Engineer: The target is an HTH iclR-type domain-containing protein from Alphaproteobacteria.

Target sequence: MFWRALEQLHHWERENLPGADTAVGNEVLVWLLKSKSRPRPLKDLYRSSRFSEPTIRNCLKEFATLGFASIVSNGHDMRSRFALATPKLEVTVAEYRQRFQQVAELARAEAATRPSTSLPPQNSDVPGG

Starting minibinder: MSELEKVIKELKGMSEEELEEVFFEARKGRFDIFLKALLVLIGAGLGDEAYEFVKDFAKDIDPDISEEELEKKVEKLKKEAIKAIKEAIKEVKK

A model of the two together, with the target as the first chain:
């Protein structure tokens, strides 16, 4: 039950979180989450990343096309651009957090049914959240 | 104190927002379902039970696994996950 729920969460991430199935996608996702909705210079990401600037740029364009990021220009050059998370990304991450909590509640319920653990359900551990 | 206990203690001292960043950072560039399992279990307060959950899963995937190979796989995955979480905590606290 726990492992099936975890697999379902994994599939949901691939379908709904941008870049979840690539290393560069996860790095860009994390970077955007740290910005909240405040614009951040793209050169800060390029400076901190192990990935090439063109690779990061292509990833960000995909995020923007899907509506997860806003890219704001301060000129003609990608070096002078800024990026921020959109409300769509924030809602998607909030849904991820909810789904993560549901899997955690399943884990608690399964642990509580084990005789040797004697782990009581914490508060109202209701399946489904 | 074990490395796992140290990680759990540090995570308990973090805000909900910081924990979310740590969980995303720990998964950066990784798609290992065992790492995800460990992160969920720690977040649920089940760090001590994590070995049993991981053992159950490994046996479900490979019922023919020897006990020696099972213990090695579980220990390796535990070490990798702990390392990833520690690195993620450092990145979040920058």
């Amino acid at each position: 039950m726990f492992w099936r729920a975890l697999e379902q969460l994994h599939h949901w991430e691939r379908e709904n979180l941008p870049g979840a199935d690539t290393a560069v996608g996860n790095e860009v996702l994390v970077w955007l989450l740290k910005s909240k909705s405040r614009p951040r210079p793209l050169k800060d990401l390029y400076r901190s990343s192990r990935f090439s600037e063109p690779t990061i740029r292509n990833c960000l364009k995909e995020f923007a096309t899907l509506g997860f990021a806003s890219i704001v220009s301060n000129g003609h050059d990608m070096r002078s651009r800024f990026a921020l998370a959109t409300p769509k990304l924030e809602v998607t991450v909030a849904e991820y957090r909810q789904r993560f909590q549901q899997v955690a509640e399943l884990a608690r319920a399964e642990a509580a049914t084990r005789p040797s653990t004697s782990l009581p359900p914490q508060n109202s551990d209701v399946p489904g959240g | 104190m074990s490395e796992l206990e140290k990680v759990i203690k540090e995570l308990k001292g973090m805000s909900e927002e910081e924990l979310e960043e740590v969980f995303f950072e720990a998964r950066k560039g990784r798609f290992d379902i065992f790492l995800k399992a460990l992160l969920v279990l720690i977040g649920a307060g089940l760090g001590d039970e994590a070995y049993e959950f991981v053992k159950d899963f490994a046996k479900d995937i490979d019922p023919d696994i020897s006990e020696e190979e099972l213990e090695k796989k579980v220990e390796k995955l535990k070490k990798e996950a702990i390392k990833a979480i520690k690195e993620a905590i450092k990145e979040v606290k920058k």

Analyst: Every structure and binding effect discussed here is a computational prediction, not a measurement.

Engineer: Is E20M predicted to make this a better binder?

Analyst: Yes, and it becomes the incumbent. In the binder's helix 2, E20 forms a salt bridge with the target's R97. Methionine gives that up but stays against R97 and reaches the target's Y96 and F100. Those rings probably suit a flexible, nonpolar neighbour better than a charged one.

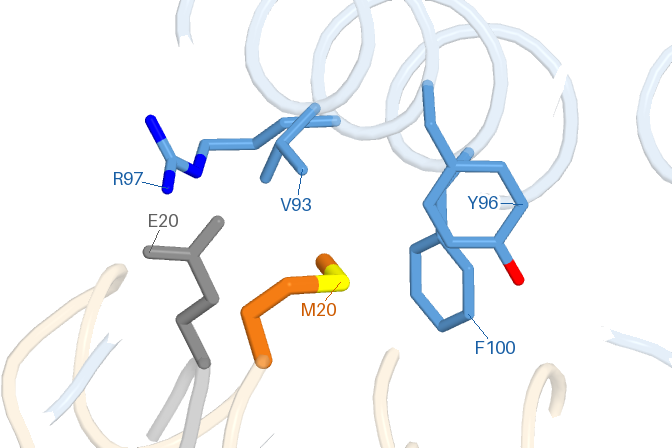
E20M beside the target's V93, Y96, R97 and F100, with the old side chain gray, the new one orange and target residues blue. Throughout, dashed lines are the polar contacts of just the one model drawn; a bond that most other predictions lack is treated as absent in the text.

Engineer: Does L41Q/L46K do anything to predicted binding?

Analyst: Yes, it weakens it severely. In the incumbent, L41 in helix 3 touches the target's F2, and the loop residue L46 lies against its A107, R108 and A111. The variant has no reliable bound structure, so its contacts are unknown. Making both hydrophobic contacts polar plausibly explains the loss.

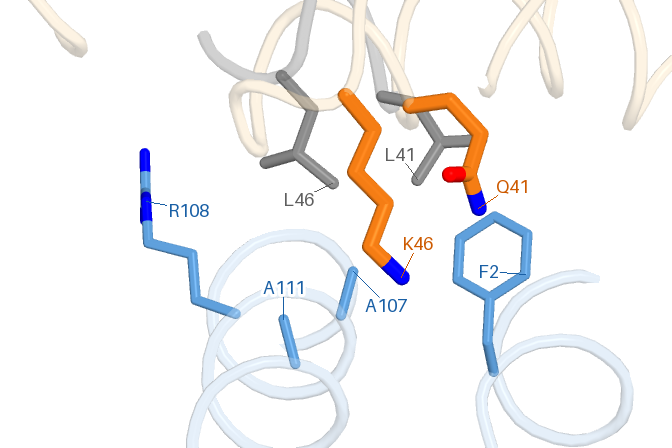
L41Q/L46K with the target's F2, A107, R108 and A111.

Engineer: Up, down or flat: where does E16R/K28E send predicted binding?

Analyst: Down. In helix 2, E16 hydrogen-bonds to the target's Q101, whereas arginine only rests against its R97, a like charge. The loop residue K28 lies along the target's N26 and E27, while glutamate merely grazes A23, N26 and R50. Either charge reversal could be responsible.

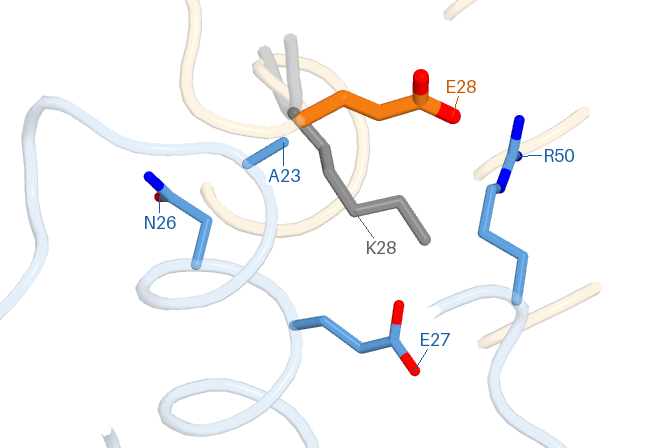
K28E with the target's A23, N26, E27 and R50.

Engineer: Characterise the modelled effect of A37R/L46M.

Analyst: Unfavourable: binding is expected to suffer. A37 in helix 3 touches the target's F2, and the much longer arginine meets its L6 instead. Methionine at 46 keeps the target's A107 but loses R108 and A111. Both changes may spoil a close hydrophobic fit.

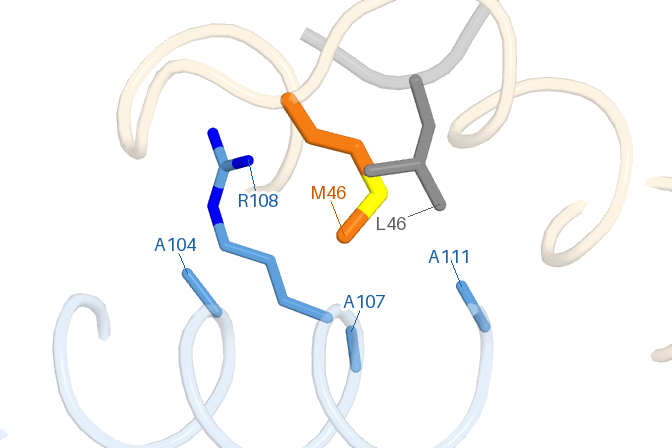
L46M with the target's A104, A107, R108 and A111.

Engineer: Should we expect a better binder from R27P/E91F?

Analyst: No, a worse one. R27 in helix 2 pairs with the target's E13; proline loses that salt bridge, hardly reaches N26 and may disturb the helix. In helix 5, E91 only brushes the target's K34, while phenylalanine bonds to it through the backbone and contacts E27 and V30. Those gains apparently fail to compensate.

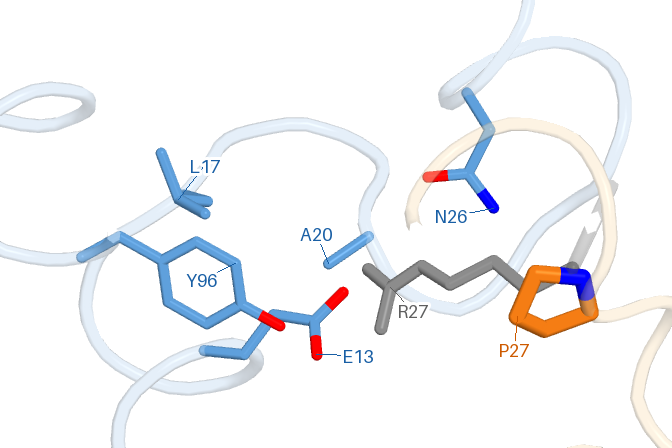
R27P with the target's E13, L17, A20, N26 and Y96.

Engineer: Does L35F/K36R change anything in the binding prediction?

Analyst: Yes, it strengthens it greatly, and this variant is the new incumbent. Both positions are in helix 3. Neither leucine nor phenylalanine at 35 has a lasting target contact. Arginine at 36 keeps lysine's salt bridge to the target's E13 but drops its hydrogen bond to H10. Elsewhere, the binder's E17 pairs with the target's K36, and the backbone of binder G29 bonds to target N26. The helix may sit better, but the contacts don't reveal which mutation matters.

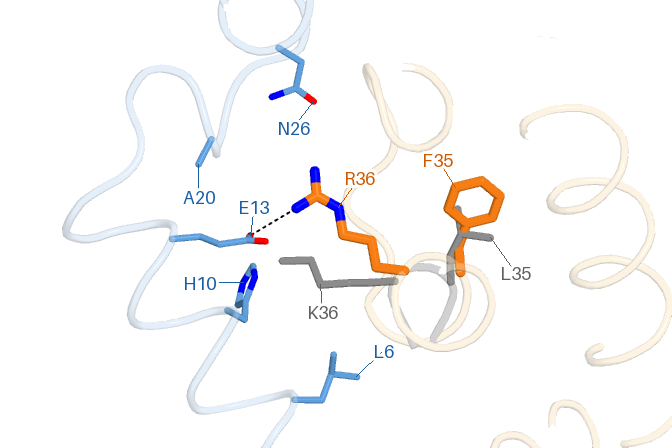
L35F/K36R with the target's L6, H10, E13, A20 and N26.

Engineer: Is the prediction for A37G up, down or flat?

Analyst: Flat, so the incumbent stays. Alanine sits against the target's F2 and W3, and glycine barely reaches them. The binder's I33 picks up the target's L6 and E7, and its V54 meets W3, which may offset the missing methyl group.

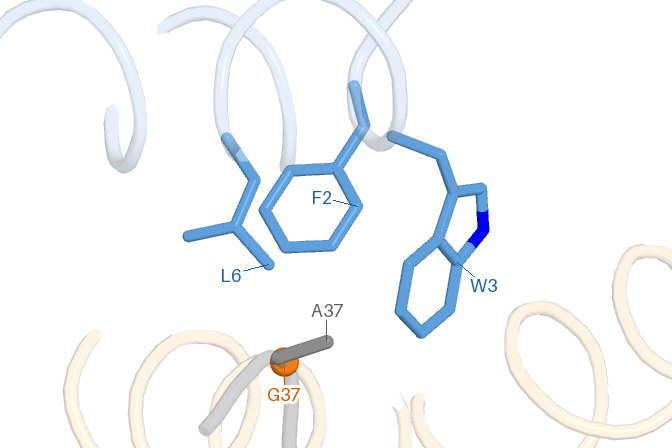
A37G with the target's F2, W3 and L6.

Engineer: How would you characterise the computed effect of R27E?

Analyst: Strongly unfavourable: predicted binding falls a long way. The salt bridge to the target's E13 gives way to two negative charges close together. This is a lone mutation, and the proline variant also loses that bridge, so position 27 appears to need its positive charge.

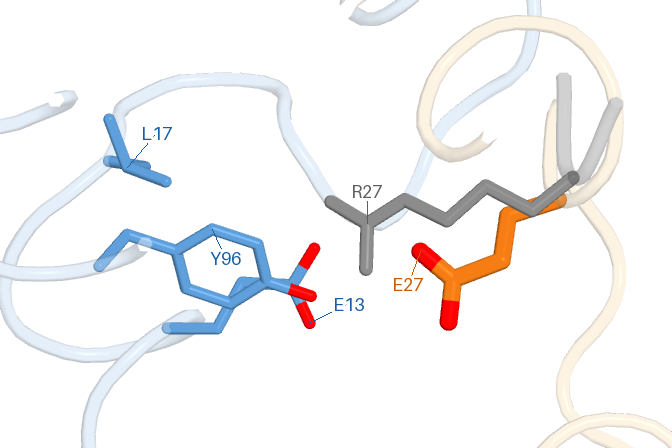
R27E with the target's E13, L17 and Y96.

Engineer: Does F53I/F57Y make a better binder in the model?

Analyst: No, a worse one. Both sit in helix 4. Isoleucine keeps F53's contacts with the target's F2, E110, A111 and R114, and adds W3. Tyrosine stays on W3, as F57 does, and adds a hydrogen bond to the target's E7. These contacts don't explain the decline, though the binder's K28 and G29 do lose their hold on target N26.

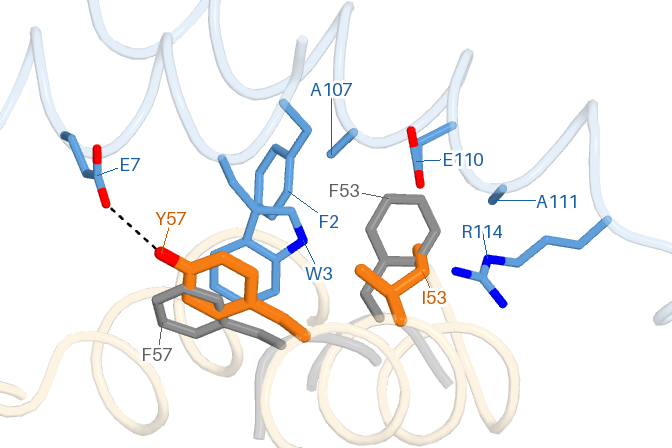
F53I/F57Y with the target's F2, W3, E7, A107, E110, A111 and R114.

Engineer: Is A44L expected to affect binding at all?

Analyst: Yes, it weakens it sharply. A44 in helix 3 touches the target's A104, and its backbone hydrogen-bonds to R108. Leucine keeps the first contact but loses the bond. The likely reason is that only a small side chain lets the helices approach closely enough.

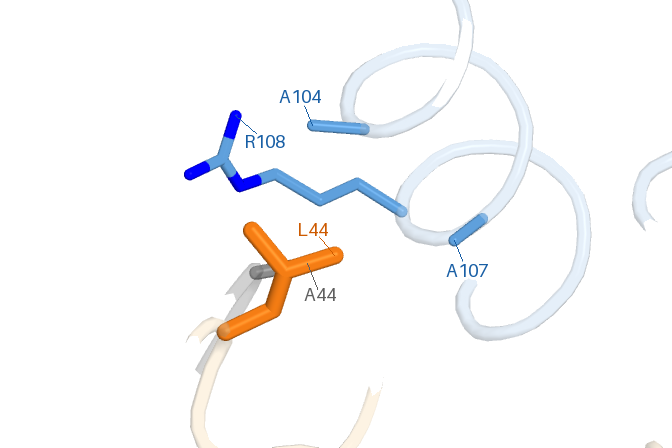
A44L with the target's A104, A107 and R108.

Engineer: Up, down or flat for modelled binding with L46M/E49R?

Analyst: Far down. Methionine again keeps only the target's A107, losing R108 and A111. In helix 4, E49 touches the target's A111 and T117; arginine loses T117 and bonds to the A111 backbone. The repeated loss suggests leucine's branched shape fits position 46 better, although L46M never appears alone.

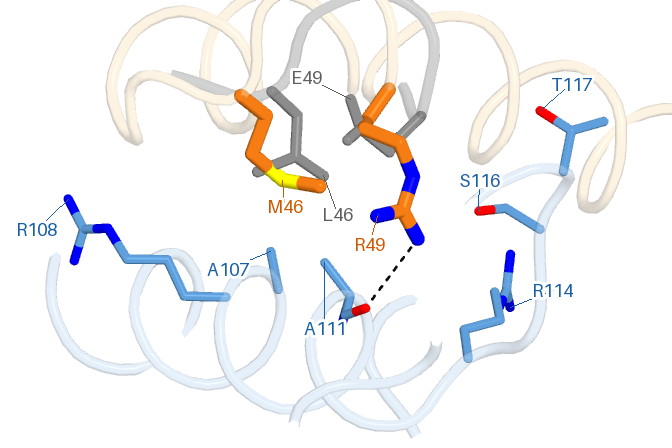
L46M/E49R with the target's A107, R108, A111, R114, S116 and T117.

Engineer: Characterise what K28A/F53Y does to predicted binding.

Analyst: It is very unfavourable. Alanine loses K28's contact with the target's E27 and scarcely touches N26. Tyrosine at 53 hydrogen-bonds to the target's E110 and the backbone of A107 and A111, but the binder's L46 comes off A111. The hydroxyl may displace useful packing, or the shortened lysine may account for the loss.

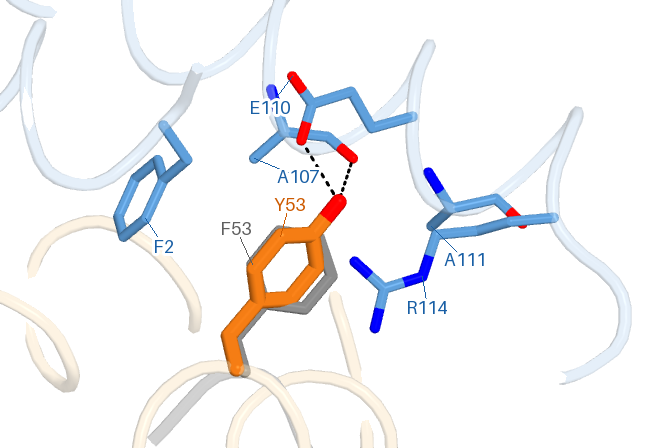
F53Y with the target's F2, A107, E110, A111 and R114.

Engineer: Is the binder predicted to be better with F24Y?

Analyst: No, worse. F24 in helix 2 nestles among the target's L17, L29, L33 and Y96. Tyrosine hydrogen-bonds to the target's E13 and touches N26 and V30, but leaves L17 and L33. The hydroxyl seems to draw the ring out of its hydrophobic pocket, a poor trade for the bond.

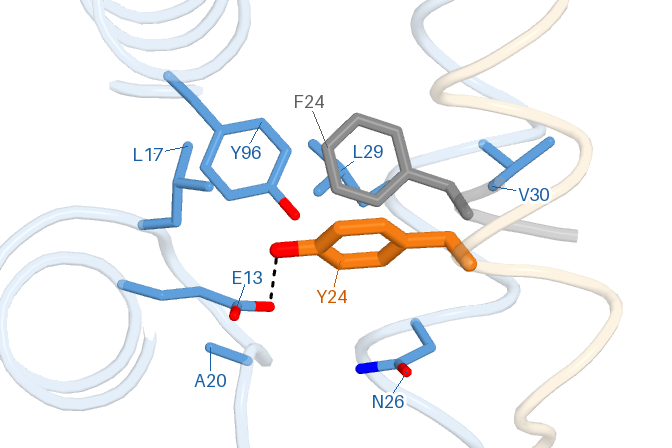
F24Y with the target's E13, L17, A20, N26, L29, V30 and Y96.

Engineer: Does G29S/F53W do anything to computed binding?

Analyst: Yes, it weakens it greatly. The loop residue G29 has a backbone bond to the target's N26, while serine makes no persistent contact. Tryptophan keeps F53's partners and adds the target's A107. The loop may need glycine's flexibility, or tryptophan may be too bulky. The lost bond alone is a doubtful explanation, since the neutral A37G variant loses it too.

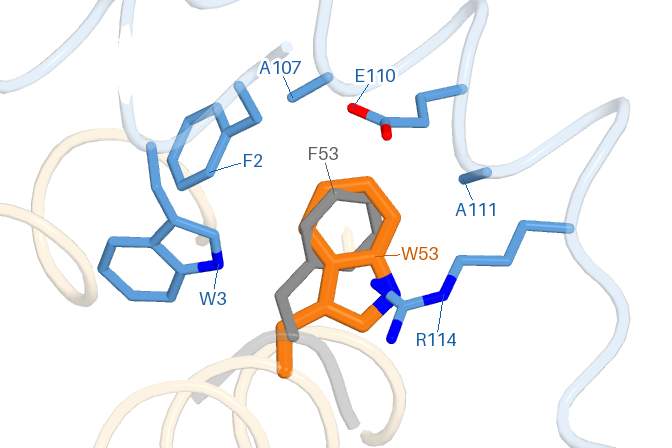
F53W with the target's F2, W3, A107, E110, A111 and R114.

Engineer: Which way does predicted binding go with E21K/F57Y: up, down or flat?

Analyst: Up, making this the incumbent. In helix 2, E21 hardly reaches the target's L33, whereas lysine lies against it, probably using its long hydrocarbon stem. Y57 again stays on the target's W3 and bonds to E7. That bond also appears in the weaker F53I/F57Y variant, so it guarantees nothing, and neither mutation can take sole credit.

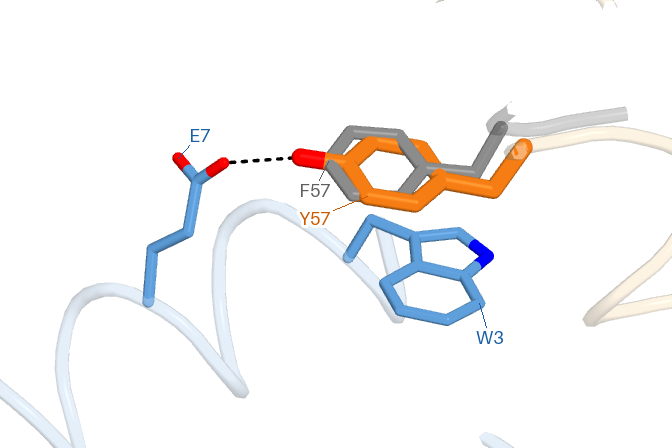
F57Y with the target's W3 and E7.

Engineer: What is the modelled effect of V40L/F53M on binding?

Analyst: Neutral: predicted binding is essentially unaltered, and the incumbent stays. V40 in helix 3 touches the target's F2 and F100, and leucine adds V103 and A104. Methionine keeps F53's packing partners but loses its backbone bond to the target's W3. Both swaps may be tolerated because they stay hydrophobic, or their effects may cancel.

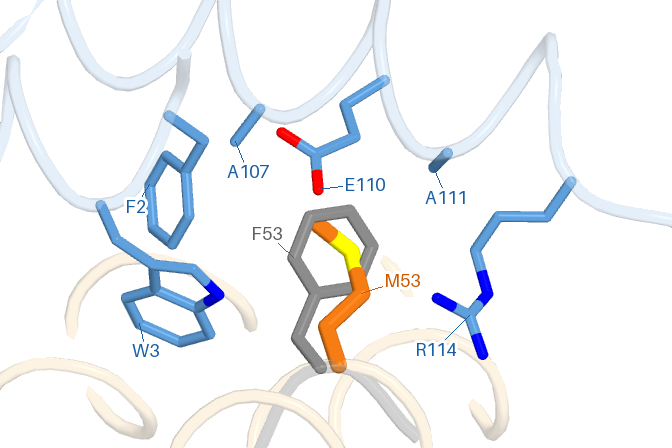
F53M with the target's F2, W3, A107, E110, A111 and R114.

Engineer: Which design is best overall?

Analyst: The one carrying E20M/E21K/L35F/K36R/F57Y. It is predicted to bind far better than the start, with a confidently modelled interface.

Final sequence: MSELEKVIKELKGMSEEELMKVFFEARKGRFDIFFRALLVLIGAGLGDEAYEFVKDYAKDIDPDISEEELEKKVEKLKKEAIKAIKEAIKEVKK

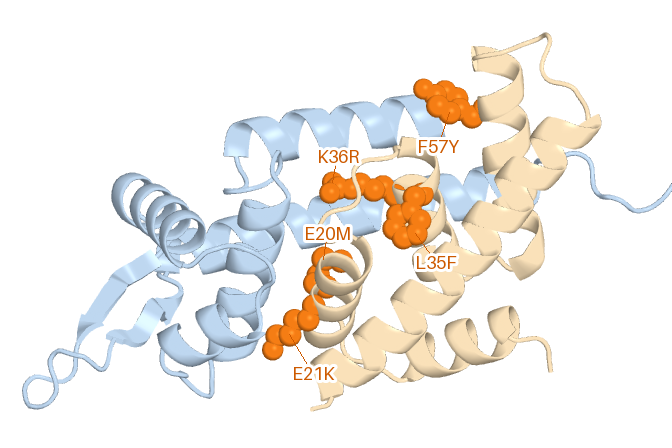
The final complex, with the target pale blue, the binder pale orange and side chains that differ from the start as orange spheres.

Engineer: What does this target want from a binder?

Analyst: The predictions favor close hydrophobic packing with well-placed charges alongside. The clearest evidence supports binder methionine at 20 against the target's Y96 and F100, phenylalanine at 24 among its leucines, arginine at 27 facing its E13, and small alanine at 44 beside its A104.

With less certainty, because the mutations come in pairs, they favor binder leucines at 41 and 46, K28 and G29 in the loop, and phenylalanine or perhaps methionine at 53. They also favor F35 with R36, and K21 with Y57. Position 37 accepts alanine or glycine, and 40 appears to accept valine or leucine.

The predictions argue against a negative charge facing the target's E13, bulk at binder position 44, and polar replacements for hydrophobic contacts. An extra hydrogen bond is no help here when it costs packing, as F24Y suggests.